# Designing a minibinder for phosphopantetheine adenylyltransferase

The surface our binder covers is built around a helix bearing both hydrophobic and polar side chains, with short strands and flexible-looking loops alongside. It belongs to phosphopantetheine adenylyltransferase, an enzyme of coenzyme A biosynthesis, here from an unclassified Anaerovibrio. Every structure and binding outcome below comes from computation, with nothing measured at the bench.

The target sequence: MSSAIFPGSFDPVTNGHFDIIERAAKIFDRLVVGVFNNIRKQSFLPVQVRVKAIKEAVADIENVEVVSFDGLLADYMIDNDIQVIVRGLRSVTDFEYEQGQAQIIKSIHHDLDTFFMLTKPELSYISSSVVREVHNFGGDISTLVPESVLIAIEHFNNK

The starting binder, 64 residues long: DDDDEIKALPYEGSFTYRGFTFKYRRRGEDYEVYVFDKNGRYIPSARMPKEFFVEFLRLFLEVD

Predicted structure:
């Protein structure tokens, strides 16, 4: 049984993330989407809201679990017999940074590996930070994120 | 609101994880990370922007 984790803040989850989730779920027997508690002073969405939005977006994908973390990602992976970290790549610059991290991870945990997936070209410009910025300027984010995210933002920011 | 959207990190710092020592320092917009094993043997370094570095830390350091 092959198991992988796709970790991130997902604040919010984007169509670029969903593309990776959907494609990785076809490769591995089990895919865990691991939501970090926010590393930011003020999150765009609370962790519970982010987890719910992802769960709704992936509801039709049987082998995807969505969890949030109170502890360390590496410890969760060991405790749950997960050996693969999935990372999405939008650019060559992302690969440079991700490759360095992957080498450190592998040096510390010889049994762990990193699996890189290229983001579809048409989704490569989408990031959570772009979504947040466009939204803050009053722009339309409906083509950048899953519908569950739009619903979550509207409910959380109910004016 | 304040300008510090990601938890502030020291200009440089150190921590341990399972006997490995991590040392990091800020270089402009990026962080350099150096890792040493239990015997002080150097493991490959990495350089990454703050956002990548904070996410990377979630593997090895609990963030409050």
């Amino acid at each position: 049984m092959s198991s992988a984790i796709f970790p991130g803040s997902f604040d919010p989850v984007t169509n670029g993330h969903f593309d990776i989730i959907e494609r990785a779920a076809k490769i591995f027997d089990r895919l865990v989407v691991g939501v970090f508690n926010n590393i930011r002073k003020q999150s765009f969405l609370p962790v519970q809201v982010r987890v719910k939005a992802i769960k709704e977006a992936v509801a039709d994908i049987e082998n995807v679990e969505v969890v949030s973390f109170d502890g360390l990602l590496a410890d969760y992976m060991i405790d749950n017999d997960i050996q693969v970290i999935v990372r999405g790549l939008r650019s060559v610059t992302d690969f440079e940074y991700e490759q360095g991290q992957a080498q450190i991870i592998k040096s510390i945990h010889h049994d762990l590996d990193t699996f890189f997936m290229l983001t579809k070209p048409e989704l490569s410009y989408i990031s959570s930070s772009v979504v947040r910025e466009v939204h803050n300027f009053g722009g339309d984010i409906s083509t950048l994120v899953p519908e569950s995210v739009l619903i979550a933002i509207e409910h959380f920011n109910n004016k | 609101d304040d300008d510090d959207e990601i938890k502030a990190l020291p200009y440089e710092g150190s921590f341990t994880y399972r006997g490995f020592t991590f040392k990091y320092r800020r270089r402009g917009e990026d962080y350099e990370v150096y890792v040493f094993d239990k015997n002080g043997r150097y493991i490959p370094s990495a350089r990454m922007p703050k956002e990548f570095f904070v996410e990377f830390l979630r593997l090895f350091l609990e963030v409050d």

The binder meets this surface with a small sheet, a helix and some loops. Each variant makes substitutions in the best binder so far, which we call the baseline, and is compared with it.

## The binder's sheet and the target's helix

The binder's Phe22, on its second strand, rests against the target's Ile108. True or false: Phe22Leu strengthens binding? False; predicted binding gets weaker, and the variant cannot be placed on the target with confidence. Leucine is still hydrophobic, but may lack the reach and flat face of the ring.

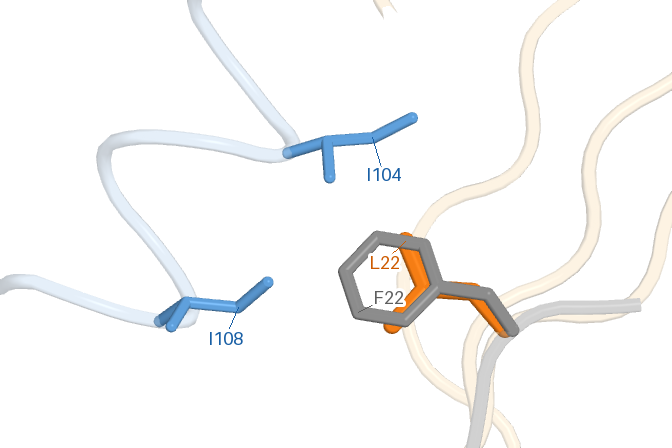
Phe22Leu near Ile104 and Ile108, with the old side chain in gray, the new one in orange and target residues in blue. These views use one predicted model apiece and draw its polar contacts as dashes; a bond that most other predictions lack is treated as absent in the text.

On the fourth strand, Ile43 grazes the target's Ser107, and Ala46 lies against the target's Gly100. Are Ile43Gln and Ala46Val together a favorable change? No, the prediction is unfavorable, and the binding pose is uncertain. Valine might crowd the close approach that a glycine allows, but either substitution could be responsible.

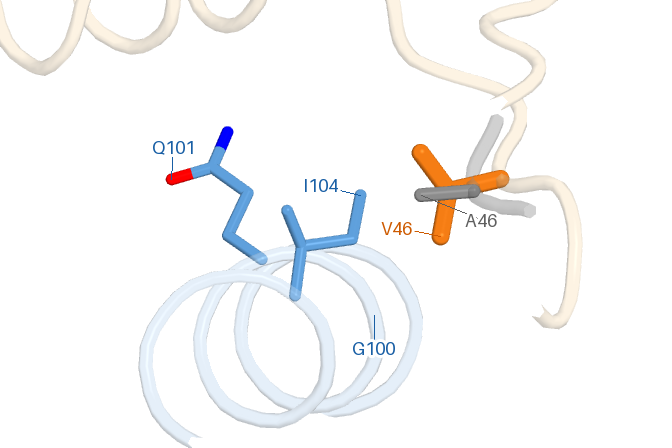
Ala46Val beside the target's Gly100, Gln101 and Ile104.

## The binder's helix and its flanking strands

In the binder's helix, Phe56 contacts the target's Gln101 and Ile104, while Leu59 contacts its Leu73 and Ile105. How would Phe56His with Leu59Met change the interaction? It is predicted to weaken it greatly, leaving no reliable pose. A polar ring and a more flexible chain may suit this greasy patch poorly, though we cannot separate their effects. The starting design remains the baseline.

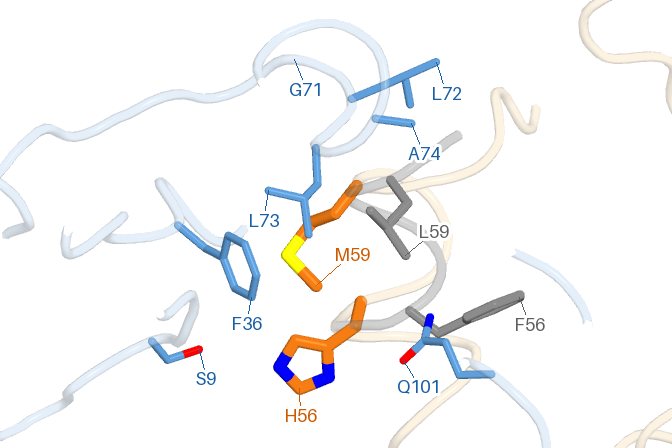
Phe56His and Leu59Met with target residues including Phe36, Leu73, Ala74 and Gln101.

The binder's Pro44, on the fourth strand, only brushes the target's Gln103, Ile104 and Ser107. Is it true that Pro44His strengthens binding? Yes, predicted binding improves. Histidine settles against Gln103 and Ile104, probably because its longer, partly polar side chain bridges a gap that proline leaves open. This variant becomes the baseline.

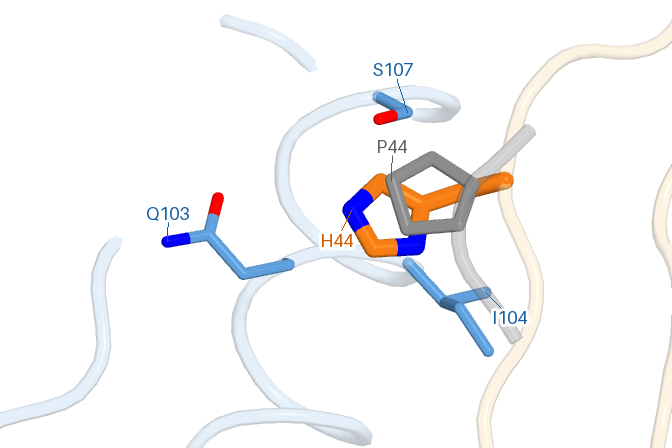
Pro44His next to the target's Gln103, Ile104 and Ser107.

Tyr17, on the binder's first strand, lies against the target's Leu72, Ile108 and His109 and forms hydrogen bonds with its Asp75 and His109. Would Tyr17Phe be favorable? No, it is expected to be unfavorable. The ring keeps only the Leu72 contact, and the binder's Lys7 loses a backbone hydrogen bond to the target's Ile39. The hydroxyl seems to hold the ring in place as well as supplying polar bonds.

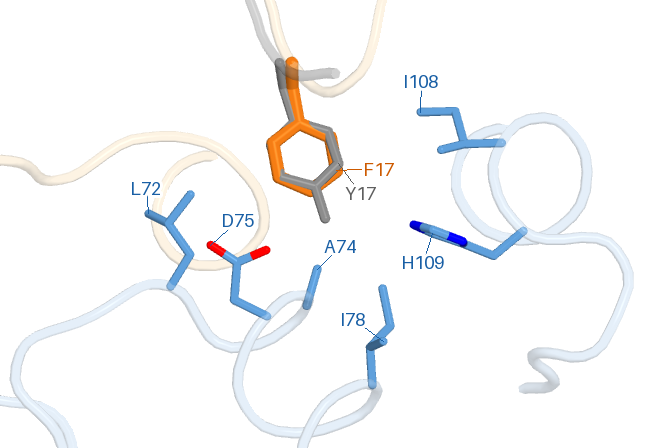
Tyr17Phe among the target's Leu72, Asp75, Ile108 and His109.

Near the end of the binder's helix, Phe60 touches the target's Ala74, Ile105 and Ile108. What would Phe60Val do to the interaction? It would weaken it sharply, according to the prediction, and no trustworthy pose emerges. Valine is probably too short to fill this hydrophobic space, and it is less comfortable in a helix.

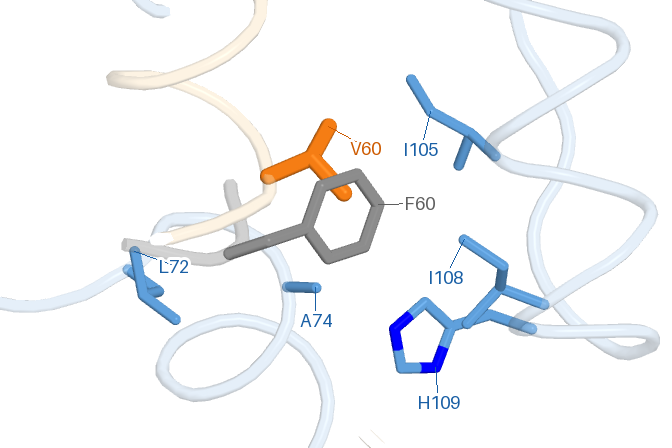
Phe60Val with the target's Ala74, Ile105 and Ile108.

## Along the binder's helix

The binder's Leu59 now contacts the target's Leu73, Ala74 and Ile105, with a backbone hydrogen bond to Ala74. True or false: Leu59Ile strengthens binding? True; computed binding improves. Isoleucine keeps that bond and the contacts with Leu73 and Ile105, while the binder's Arg58 gains contact with the target's Ile39 and a hydrogen bond to its Phe69 backbone. Moving the branch point may seat the helix better. Ile59 joins the baseline.

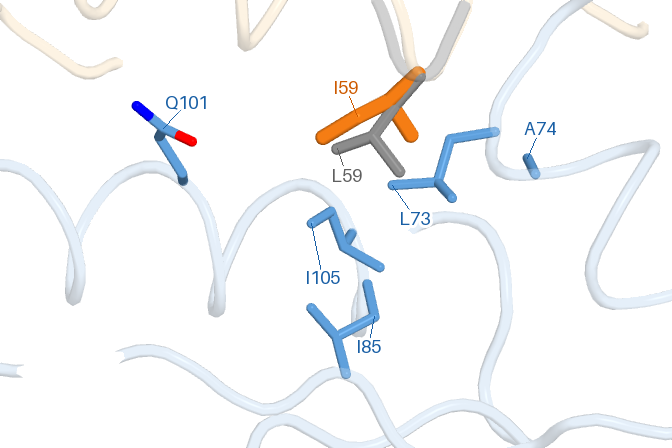
Leu59Ile among the target's Leu73, Ala74, Ile85 and Ile105.

Further along, the binder's Leu61 makes only glancing contact with the target's Leu72. Is Leu61Phe a favorable change? It is predicted to be neutral, neither helpful nor harmful. Phenylalanine also just skims Leu72, and gains elsewhere come with losses. The position appears too peripheral for extra bulk to matter here, and the baseline keeps leucine.

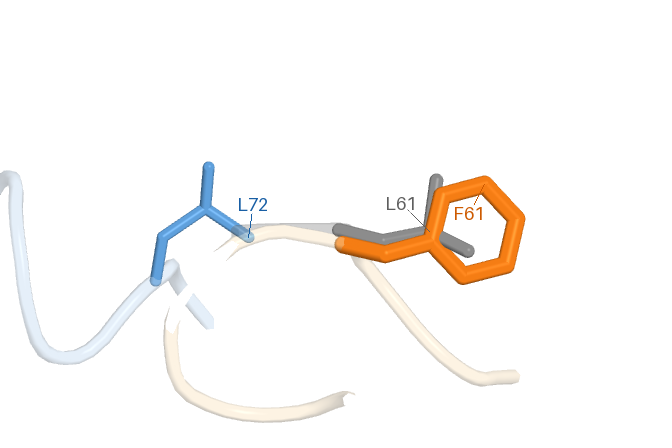
Leu61Phe near the target's Leu72.

Early in the same helix, Phe52 leans on the target's Tyr97 and Glu98 and makes a backbone hydrogen bond with its Gln101. How would Phe52Gln change the interaction? It is predicted to strengthen it. Glutamine forms a hydrogen bond to Glu98 and lies against Gln101, while the binder's Asp30 gains a hydrogen bond to Tyr97. An amide likely suits these polar neighbors better than a hydrocarbon ring does. Gln52 is carried forward.

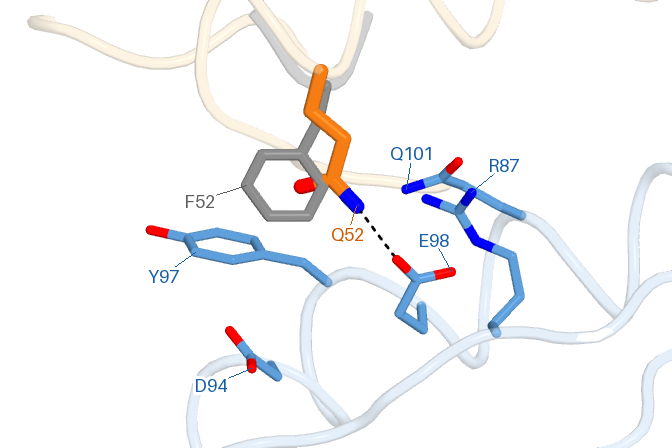
Phe52Gln beside the target's Tyr97, Glu98 and Gln101.

## Aromatic and polar contacts around the site

In this baseline, the binder's Tyr17 still covers the target's Leu72, Ile108 and His109, with a hydrogen bond to His109. Is it true that Tyr17Ala strengthens binding? No, predicted binding gets much weaker. Alanine holds no lasting contact, and the binder's Lys7 loses contact with the target's loop from Asn38 to Arg40. Taken with the phenylalanine variant, this suggests that both ring and hydroxyl contribute.

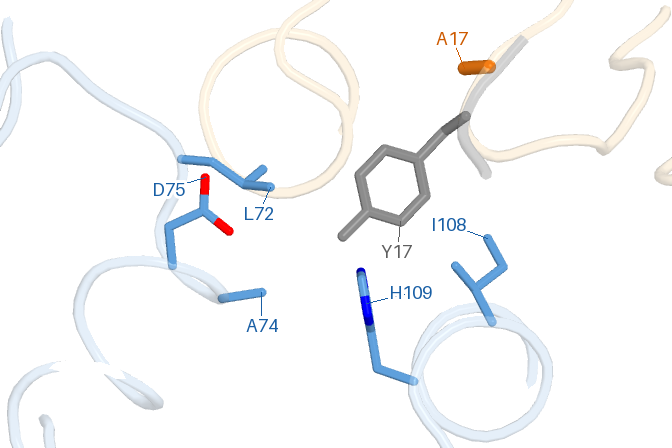
Tyr17Ala with the target's Leu72, Ile108 and His109.

Glu55, in the binder's helix, forms a hydrogen bond with the target's Ser9 and touches its Phe36 and Ile39. Would Glu55Tyr be favorable? No, it is computed to be strongly unfavorable. Tyrosine reaches the target's Pro7, Phe36, Leu73 and Arg87, but the Ser9 bond is gone, and the binder's Glu5 loses its bonds to the target's Arg40 and Lys41. The new ring apparently cannot make up for those polar contacts.

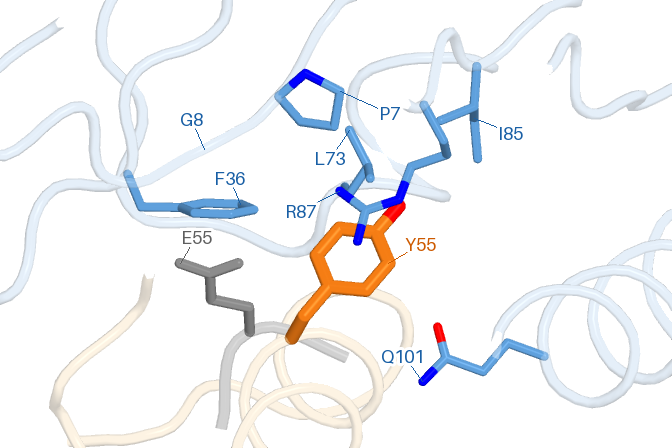
Glu55Tyr among the target's Pro7, Phe36, Leu73 and Arg87.

On the binder's third strand, Asp30 touches the target's Tyr97 and forms a hydrogen bond with it. How would Asp30Gln affect the interaction? The prediction is that it would change little. Glutamine keeps the hydrogen bond, though it lies less closely against Tyr97, so a negative charge seems unnecessary here. Asp30 stays in the baseline.

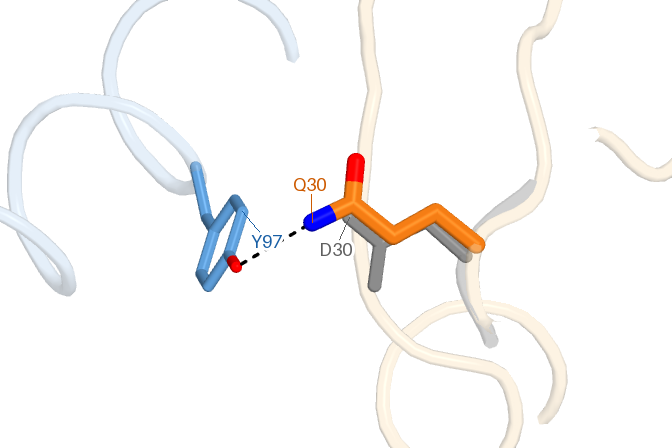
Asp30Gln next to the target's Tyr97.

Phe20, on the binder's second strand, sits against the target's Ile108. True or false: Phe20Leu strengthens binding? False; predicted binding falls steeply. Leucine hardly reaches Ile108, and the binder's Tyr17 loses its hydrogen bond to the target's His109. The ring probably both covers Ile108 and helps position the neighboring tyrosine.

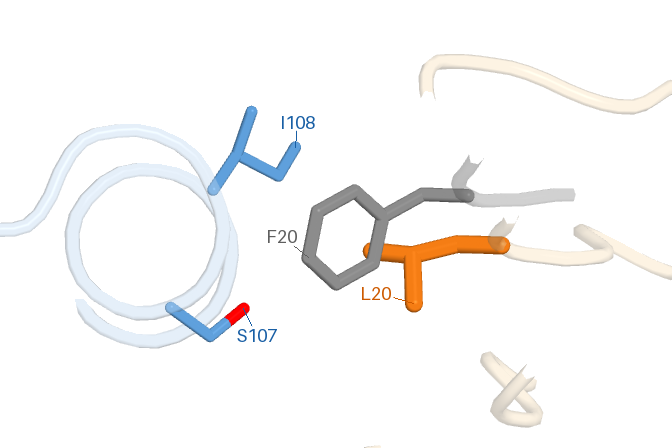
Phe20Leu beside the target's Ser107 and Ile108.

## The binder's helix end and the target's loops

The binder's Asp30 bonds to the target's Tyr97, and its Phe60 now contacts the target's Ile104, Ile105 and Ile108. Is Asp30Glu with Phe60Trp a favorable combination? No, it is predicted to be unfavorable. Glutamate keeps the Tyr97 contacts, and tryptophan reaches the target's Leu73, Ala74, Ile85, Ile105, His109 and Leu112. However, the binder's Glu5 and Lys7 lose backbone hydrogen bonds to the target's Lys41 and Ile39. Those losses may matter, but neither substitution can be blamed individually.

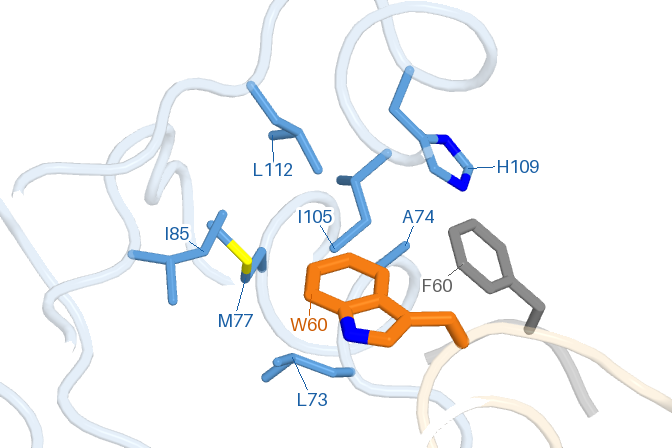
Phe60Trp with the target's Leu73, Ala74, Ile85, Ile105, His109 and Leu112.

Arg58, in the binder's helix, touches the target's Phe36, Ile39 and Asp70. It also forms hydrogen bonds to the target backbone at Asn37, Phe69, Asp70 and Leu73. What would Arg58Tyr do to the interaction? It is expected to weaken it. Tyrosine lies against the target's Phe36, Asn38 and Arg40, but only the backbone-to-backbone bond with Leu73 survives. A single hydroxyl presumably cannot replace a guanidinium group that donates to several carbonyls at once.

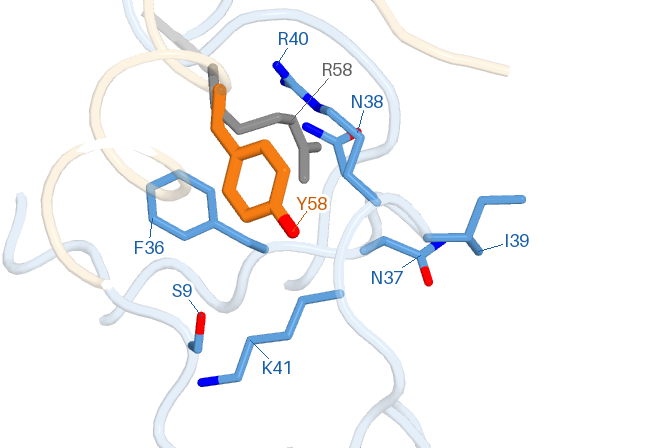
Arg58Tyr near the target's Phe36, Asn37, Asn38, Ile39 and Arg40.

The baseline still has Phe60 against the target's Ile104, Ile105 and Ile108, and Leu61 just grazing its Leu72. Is it true that Phe60Trp with Leu61Phe strengthens binding? Yes, predicted binding improves, and both substitutions enter the baseline. Tryptophan again extends into the pocket lined by the target's Leu73, Ala74, Ile85, Ile105, His109 and Leu112, while Phe61 skims its Leu72 and Ile105. The binder's Glu51 gains a salt bridge to the target's Lys41.

Filling the pocket is a plausible benefit. Yet Trp60 makes the same contacts in the weaker Asp30Glu variant, and Leu61Phe alone is neutral on an earlier baseline, so the credit belongs to the pair.

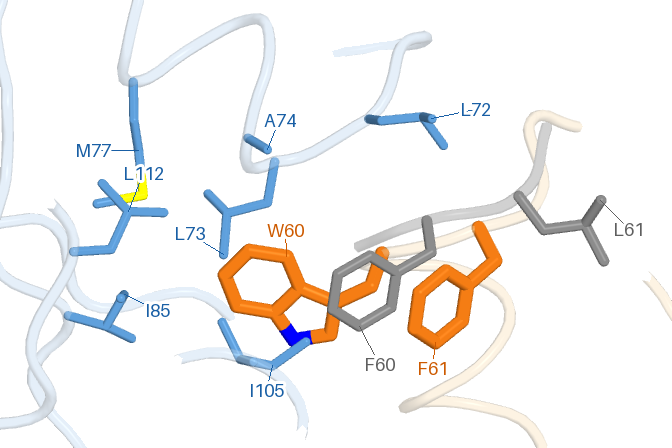
Phe60Trp and Leu61Phe with the target's Leu72, Leu73, Ile85, Ile105 and Leu112.

At the binder's C-terminus, Asp64 nestles against the target's Asn37, Asn38 and Ile39, with hydrogen bonds to the backbone of the latter two. Would Asp64Phe be favorable? No, the prediction is strongly unfavorable. Phenylalanine finds no stable contact, and the binder's Glu51 loses its salt bridge to the target's Lys41. The carboxylate likely tethers the tail by accepting bonds from backbone amides, which a phenyl ring cannot do.

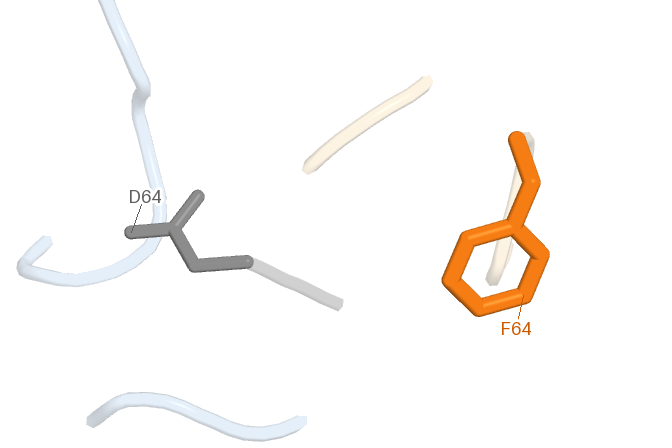
Asp64Phe, with the old binder laid onto the new pose and no target residue close enough to draw.

## The whole interface

The best design carries Pro44His, Phe52Gln, Leu59Ile, Phe60Trp and Leu61Phe. It is predicted to bind far better than the starting design, with a confidently modeled interface.

Its sequence: DDDDEIKALPYEGSFTYRGFTFKYRRRGEDYEVYVFDKNGRYIHSARMPKEQFVEFLRIWFEVD

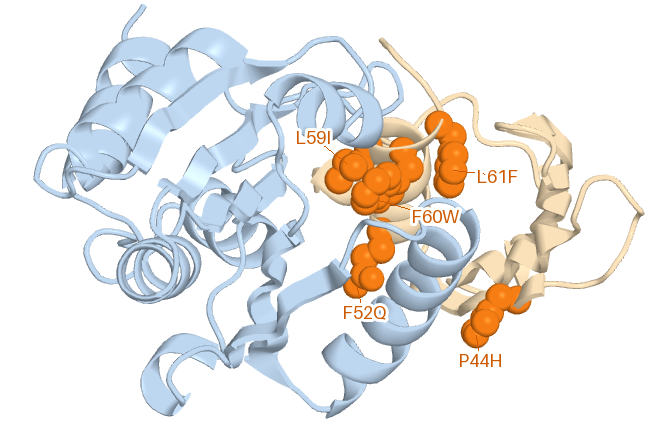
The final complex, with the target in pale blue, the binder in pale orange and side chains that differ from the start as orange spheres.

## What this target wants

The predictions favor aromatic cover for the target's Ile104, Ile108 and His109, supplied by the binder's Phe20, Phe22 and Tyr17, hydroxyl included. Around the target's Leu73 and Ile105, they favor isoleucine at binder position 59 and a large ring at 60, with tryptophan helping when paired with Phe61. The binder's Phe56 and small Ala46 are sensible to keep, though each is tested only alongside another substitution.

Around that hydrophobic center, the predictions favor polar side chains. The binder's His44 meets the target's Gln103, and its Gln52 sits by the target's Gln101. The binder's Glu55 bonds to the target's Ser9, while its Arg58 and Asp64 grip the target's loop backbone. Binder positions 30 and 61 show some tolerance.

The changes to avoid, on these predictions, are shrinking the aromatic residues at binder positions 17, 20, 22 and 60, and trading the charged anchors at 55, 58 and 64 for rings, even when a ring finds new neighbors to touch.